Engineer: How does a nanobody cover a site that combines positively charged arginines, an exposed polar loop and a leucine-rich patch? The target is a bacterial DUF4332 domain-containing protein.

Target sequence: MSGGDQGHPREWNDLPQSFRQERIDLEKAGIRCWEALRDLDDLQLSRLVRGGRSSPRNLNRLRGIATLVCELDLAPQDAALLMHAGIASRRALADCTPEQLVRQTGRLQRSLGIARPGSVDLPMAKAWIQQARQLRN

Starting nanobody: DVQLQESGGGLVQAGGSLRLSCAASGSISGFNEVGWWRQAPGKEREFVARIDDEGDTELADSVKGRFTISIDSAENTLALQMNRLKPEDTAVYYCFADLIVDYWGQGTQVTVSS

Modelled complex:
């Protein structure tokens, strides 16, 4: 249970294959945990792109996922779903209505051909949005 | 779940060509990335080629200049054109797509004889 080690860096286990080159470049640069990835600044991002095979778009996507993982303690898969649905920050999530969140994630899942797009339902959306708002105060 | 189905594999002489196709149950252009990996007997699965959602492609160094990857939007299929095949290209070829997780096809055998 990884949730019991708060305040310690969270290392990623698996990333989708679309990020394989970024994983290699990040690890070579000593970036191995979600917190370090969240904190990747634009200068470091530019260096990774020039010095390796990483794409700026994929590094930005990973930074968005890491932000959601770290700030909301989301599973990486849930953070990735939100980020690809266009919700890449705690503030963006906090500003959603539950209905918007269900609609946006459902649209993405349907376009991908997922037979059961109900992984984000209204109670789950409400819980995530409340968590995003609560951490701001 | 996403269904991916490969076709077009088979036996071919060295120097020959094959065209692999992958059909998807959802819009293939909606994924962050689609592509091909392969696995030879006794070896780990290795990257072959990909196309991302901006149309940018990448091929493994071992296949550059010989293989071409493309999407046919009208047919909703991903293709891998394989030219000047070598015995070293013998493998099971897997279609993949990803966004949230990796989705994999069942694989199609390509055998290149000398």
């Amino acid at each position: 249970m990884s949730g019991g080690d708060q305040g310690h860096p969270r290392e990623w286990n698996d990333l989708p294959q679309s990020f394989r080159q970024e994983r290699i470049d990040l690890e070579k640069a000593g970036i191995r945990c979600w917190e370090a990835l969240r904190d990747l600044d634009d200068l470091q991002l530019s260096r990774l792109v020039r010095g390796g095979r990483s794409s700026p778009r994929n590094l930005n996507r990973l930074r968005g996922i890491a932000t959601l993982v770290c700030e909301l303690d989301l599973a990486p898969q849930d953070a990735a779903l939100l980020m690809h649905a266009g919700i890449a920050s705690r503030r963006a999530l906090a500003d959603c209505t539950p209905e918007q969140l269900v609609r946006q994630t459902g649209r993405l899942q349907r376009s991908l051909g997922i037979a059961r797009p109900g992984s984000v339902d209204l109670p789950m959306a409400k819980a995530w949005i409340q968590q995003a708002r609560q951490l701001r105060n | 779940d996403v269904q991916l189905q490969e076709s077009g594999g088979g036996l071919v002489q060295a120097g020959g060509s094959l065209r692999l196709s992958c059909a998807a149950s959802g819009s293939i252009s909606g994924f962050n990335e689609v592509g091909w990996w392969r696995q030879a007997p006794g070896k780990e699965r290795e990257f072959v080629a990909r196309i991302d959602d901006e149309g940018d492609t990448e091929l493994a160094d071992s296949v550059k200049g010989r293989f071409t990857i493309s999407i046919d939007s009208a047919e909703n299929t991903l293709a891998l054109q394989m030219n000047r095949l070598k015995p070293e290209d013998t493998a099971v070829y897997y279609c993949f797509a990803d966004l949230i997780v990796d989705y994999w096809g069942q694989g199609t055998q390509v055998t290149v004889s000398s």

Analyst: Each surface calls for different chemistry: complementary charge, hydrogen bonding or nonpolar packing. All structures here are modelled, and the effects on binding are computed from them, not measured. Numbering runs sequentially along each chain, without an antibody scheme. Each candidate alters the parent, the best nanobody so far.

Engineer: What happens with G26V in CDR1, R50A in CDR2 and L99N in CDR3?

Analyst: The candidate is a poorer predicted binder and is dropped. In the parent, G26 grazes the target, R50 hydrogen-bonds to the backbone of target S18, and L99 rests against target H84, L108 and L112. Polar asparagine may suit that patch badly, but no reliable pose emerges, and the changes cannot be separated.

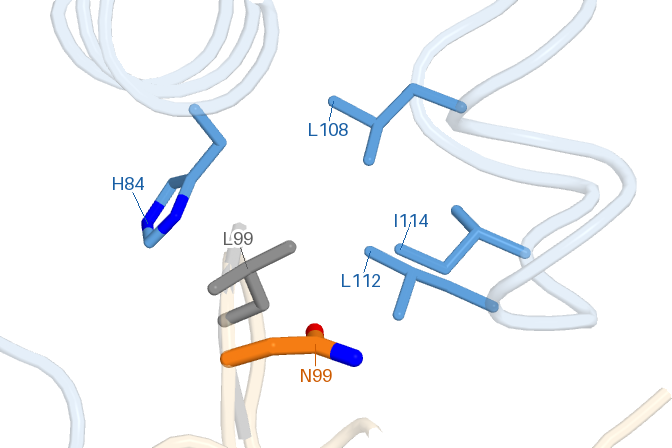
Binder L99N is shown with the old side chain gray, the new one orange, and target H84, L108, L112 and I114 blue. Only one of the repeated predictions is pictured each time, with dashes for its possible hydrogen bonds; only those that persist from model to model count as bonds in the text.

Engineer: And D98S alone, in CDR3?

Analyst: It is predicted to strengthen binding greatly, and is carried forward. Serine keeps aspartate's hydrogen bonds to target S18 and adds one to the Q17 backbone, while giving up packing against P16. A small, neutral side chain probably fits this target loop more easily than a charge that is costly to bury.

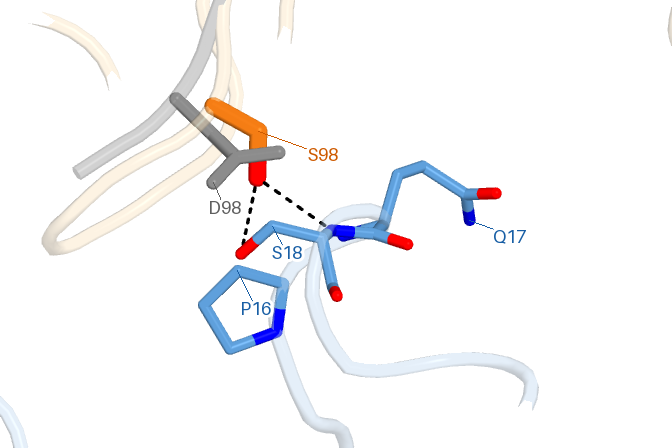
Binder D98S is shown beside target P16, Q17 and S18.

Engineer: What about I100S with V101P, further along CDR3?

Analyst: The pair is computed to be unfavorable, so the parent stays. Isoleucine packs against target Q77, A80 and L81, whereas serine only skims the surface. Proline keeps valine's contact with target Q77, but binder L99 loses target L112. Reduced nonpolar packing is a plausible cause.

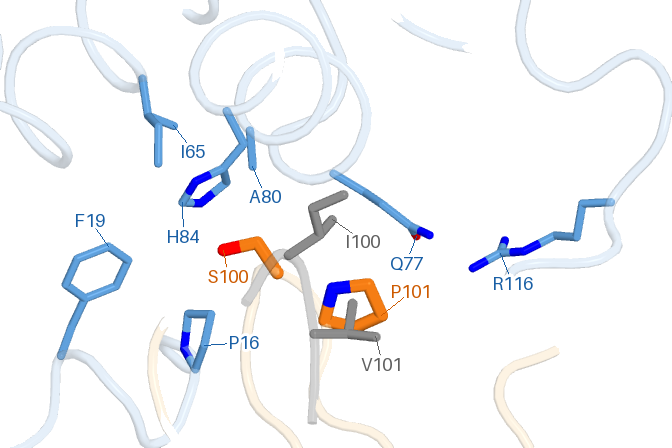
Binder I100S and V101P appear with target residues including P16, Q77 and A80.

Engineer: How do S29R in CDR1, E54D in CDR2 and S98D fare?

Analyst: They are predicted to weaken binding greatly. Position 29 makes no lasting contact either way, and D54 gains a salt bridge to target R57. Suspicion therefore falls on D98, which undoes the earlier change and loses the bond to the target's Q17 backbone.

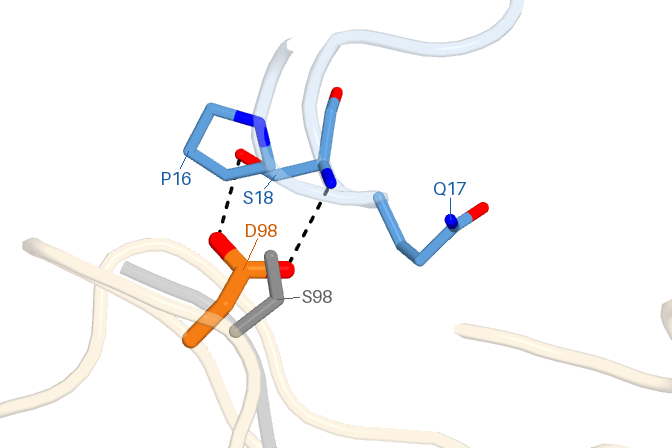
Binder S98D is drawn against target P16, Q17 and S18.

Engineer: What if S98D comes with I100V?

Analyst: That candidate is a much poorer predicted binder. Aspartate again trades the backbone bond at target Q17 for P16 packing, while valine keeps target Q77 and A80 but loses L81. The recurring aspartate is the likelier cause.

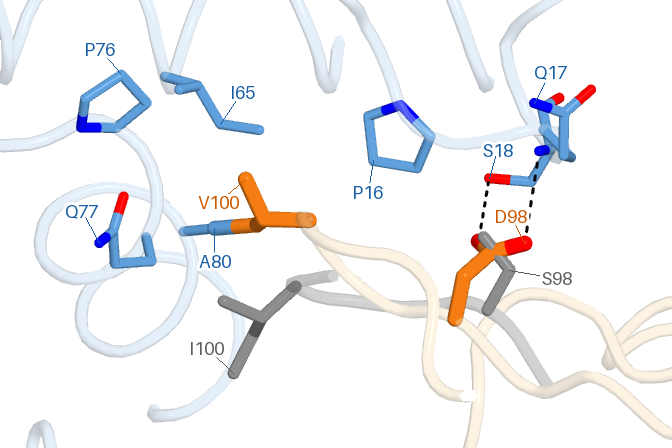
Binder S98D and I100V are shown with target P16, Q17, S18, Q77 and A80.

Engineer: What comes of G30S in CDR1 with D102L and Y103A in CDR3?

Analyst: The set is computed to be strongly unfavorable, with no dependable pose. The parent's G30 and Y103 only brush the target, but D102 lies against target P16 and Q17 and hydrogen-bonds to the Q17 backbone. Leucine's side chain cannot make that bond, which may contribute.

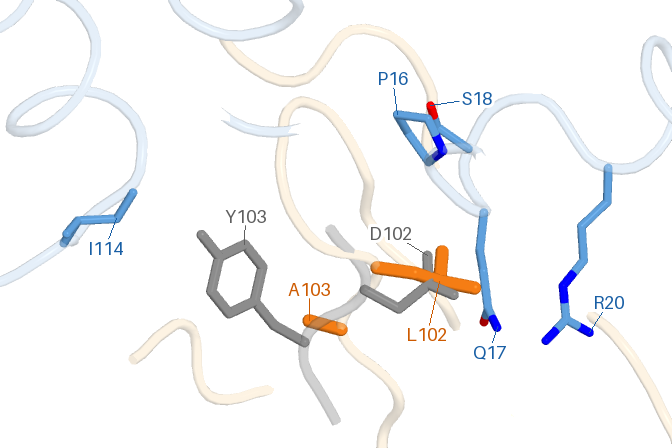
Binder D102L and Y103A appear with target residues including P16, Q17 and I114.

Engineer: And N32Q, in CDR1?

Analyst: It gives a better predicted binder, which becomes the parent. Glutamine preserves hydrogen bonds to target S18 and N58, exchanges the bond to R61 for packing, and reaches F19. The extra methylene seems to add contact while retaining a useful amide.

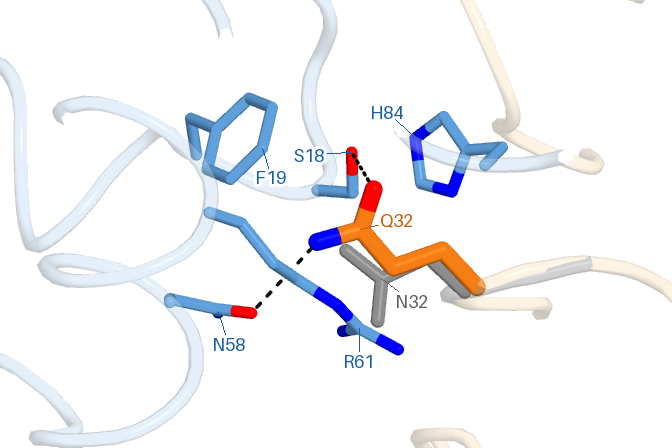
Binder N32Q is shown among target S18, F19, N58, R61 and H84.

Engineer: What does S98R do?

Analyst: It is predicted to weaken binding, so serine stays. Arginine lies against target Q17 and S18 without serine's hydrogen bonds and brings positive charge near target R20. Repulsion may contribute, as may the salt bridges lost by binder E54 and E58.

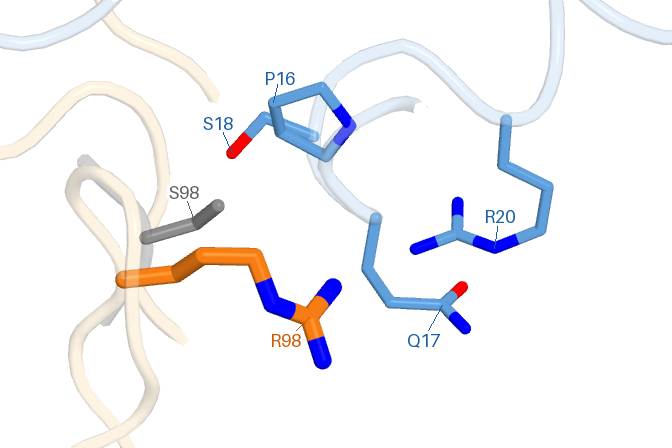
Binder S98R is drawn with target P16, Q17, S18 and R20.

Engineer: How about R50S with V101R?

Analyst: The pair is computed to be favorable, and both changes are kept. Serine removes a positive charge next to target R20. R101 only grazes target P16 and Q77, where valine packed against Q77. Relief of repulsion is the likelier explanation, though neither change is isolated.

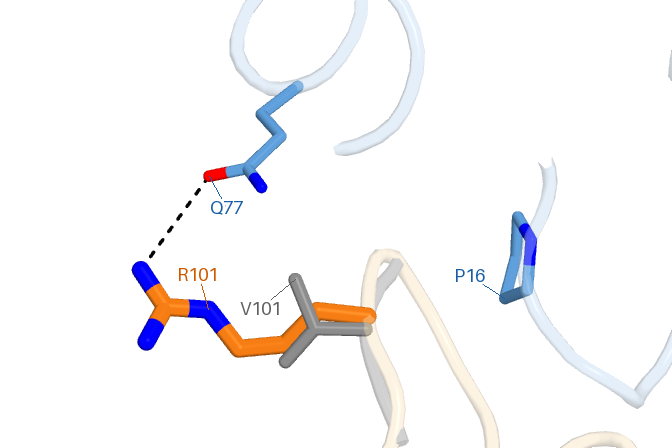
Binder V101R appears beside target P16 and Q77.

Engineer: What follows from G30A with the CDR3 changes F96S and I100V?

Analyst: Together they are predicted to strengthen binding, and all join the parent. Alanine contacts target S111, where glycine offered little. Valine here covers target Q77, A80 and L81 just as isoleucine does, and binder L99 gains target L108. However, position 96 loses target Q17, and binder S98 loses its hydrogen bonds to target S18. These mixed contacts do not clearly explain the gain.

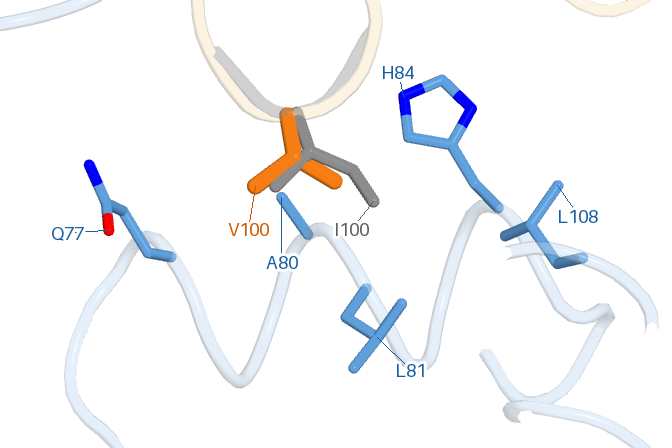
Binder I100V is shown with target Q77, A80, L81, H84 and L108.

Engineer: And S27K with Q32F, both in CDR1?

Analyst: This is a much poorer predicted binder. Position 27 bonds to target S111 through its backbone either way. Phenylalanine packs against target F19, R61, M83 and H84 but forfeits glutamine's hydrogen bonds to S18 and N58, suggesting that packing cannot replace them.

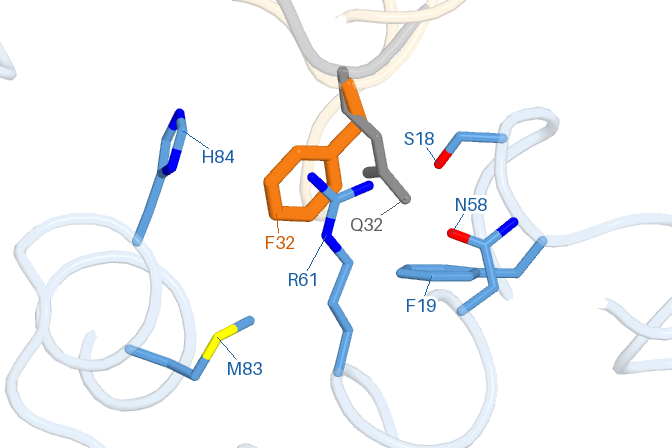
Binder Q32F is drawn among target S18, F19, N58, R61, M83 and H84.

Engineer: What about Q32H, E54I and S98Y?

Analyst: They are computed to be highly unfavorable. Histidine bonds to target R61 in place of S18 and N58. Isoleucine still touches target R57 but removes a complementary charge. Tyrosine extends beyond target S18 to P16 and F19 and bonds to H84. Losing the amide or crowding the loop could outweigh those additions.

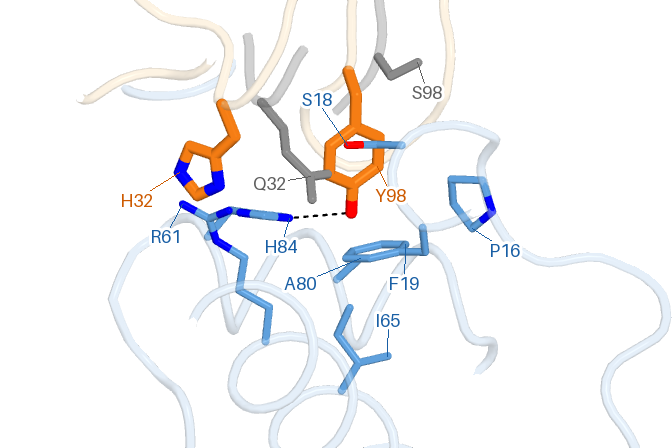
Binder Q32H and S98Y appear with target P16, S18, F19, R61 and H84.

Engineer: How does S50R with D102E compare with the parent?

Analyst: It is predicted to weaken binding. Glutamate keeps the bond to the target's Q17 backbone but loses P16. Arginine replaces serine's hydrogen bond to target R20 with a nearby like charge, and binder E33 loses its salt bridge there. That fits repulsion at position 50, although D102E may share responsibility.

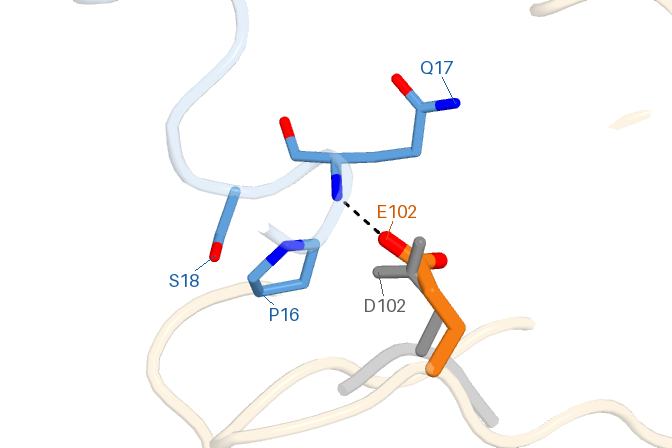
Binder D102E is shown beside target P16, Q17 and S18.

Engineer: And S50T, L99F and Y103R?

Analyst: The candidate is a far poorer predicted binder. Threonine retains the bond to target R20, and position 103 still only brushes target I114. Phenylalanine adds target L81 to leucine's contacts, while binder V100 loses L81 and binder V2 loses target L112. The ring may displace its neighbors, but the contacts leave so large an effect unexplained.

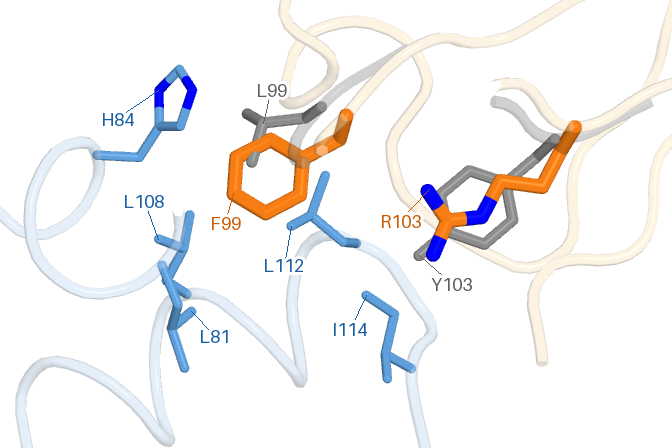
Binder L99F and Y103R are drawn with target L81, H84, L108, L112 and I114.

Engineer: What does Q32N do on its own?

Analyst: It is computed to be unfavorable, so glutamine stays. Asparagine keeps the bonds to target S18 and N58 and adds one to R61, yet loses packing against F19 and H84. Glutamine's reach apparently matters more than extra hydrogen bonding.

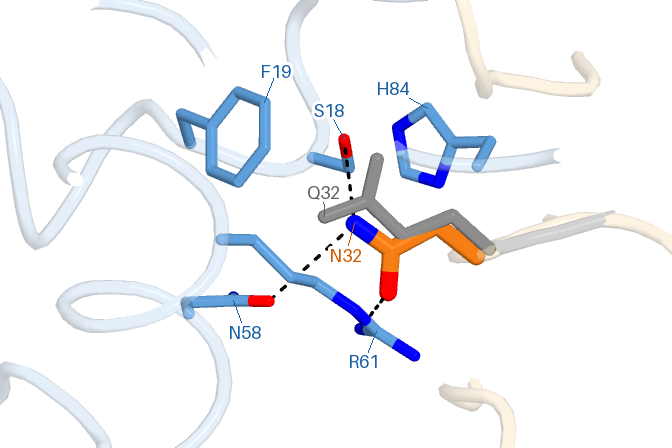
Binder Q32N appears among target S18, F19, N58, R61 and H84.

Engineer: Which design is best overall?

Analyst: The one carrying G30A, N32Q, R50S, F96S, D98S, I100V and V101R. It is a far better predicted binder than the start, with a confidently modelled interface.

Final sequence: DVQLQESGGGLVQAGGSLRLSCAASGSISAFQEVGWWRQAPGKEREFVASIDDEGDTELADSVKGRFTISIDSAENTLALQMNRLKPEDTAVYYCSASLVRDYWGQGTQVTVSS

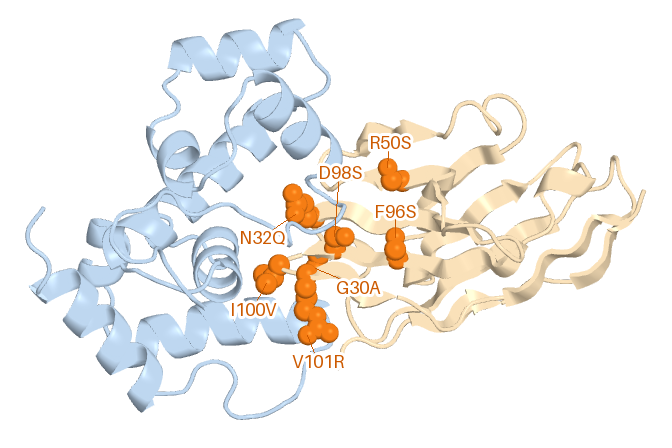
The final complex shows the target pale blue, the binder pale orange, and side chains that differ from the start as orange spheres.

Engineer: So what does this target want from a binder?

Analyst: The predictions favor small, neutral serine at binder position 98, against target S18, and glutamine at 32, combining hydrogen bonds with reach toward target F19. Single changes support both.

The rest is inferred from contacts and combined changes. Binder E33 and E58 pair with target R20, and binder D53 with target R57 and R61, while a small polar residue suits position 50. Aliphatic L99 and V100 cover the target's leucine-rich patch, and binder D102 holds the target's Q17 backbone.

The predictions argue against arginine at 50 or 98, aspartate or bulk at 98, rings at 32, and polar replacements at 99 or 100.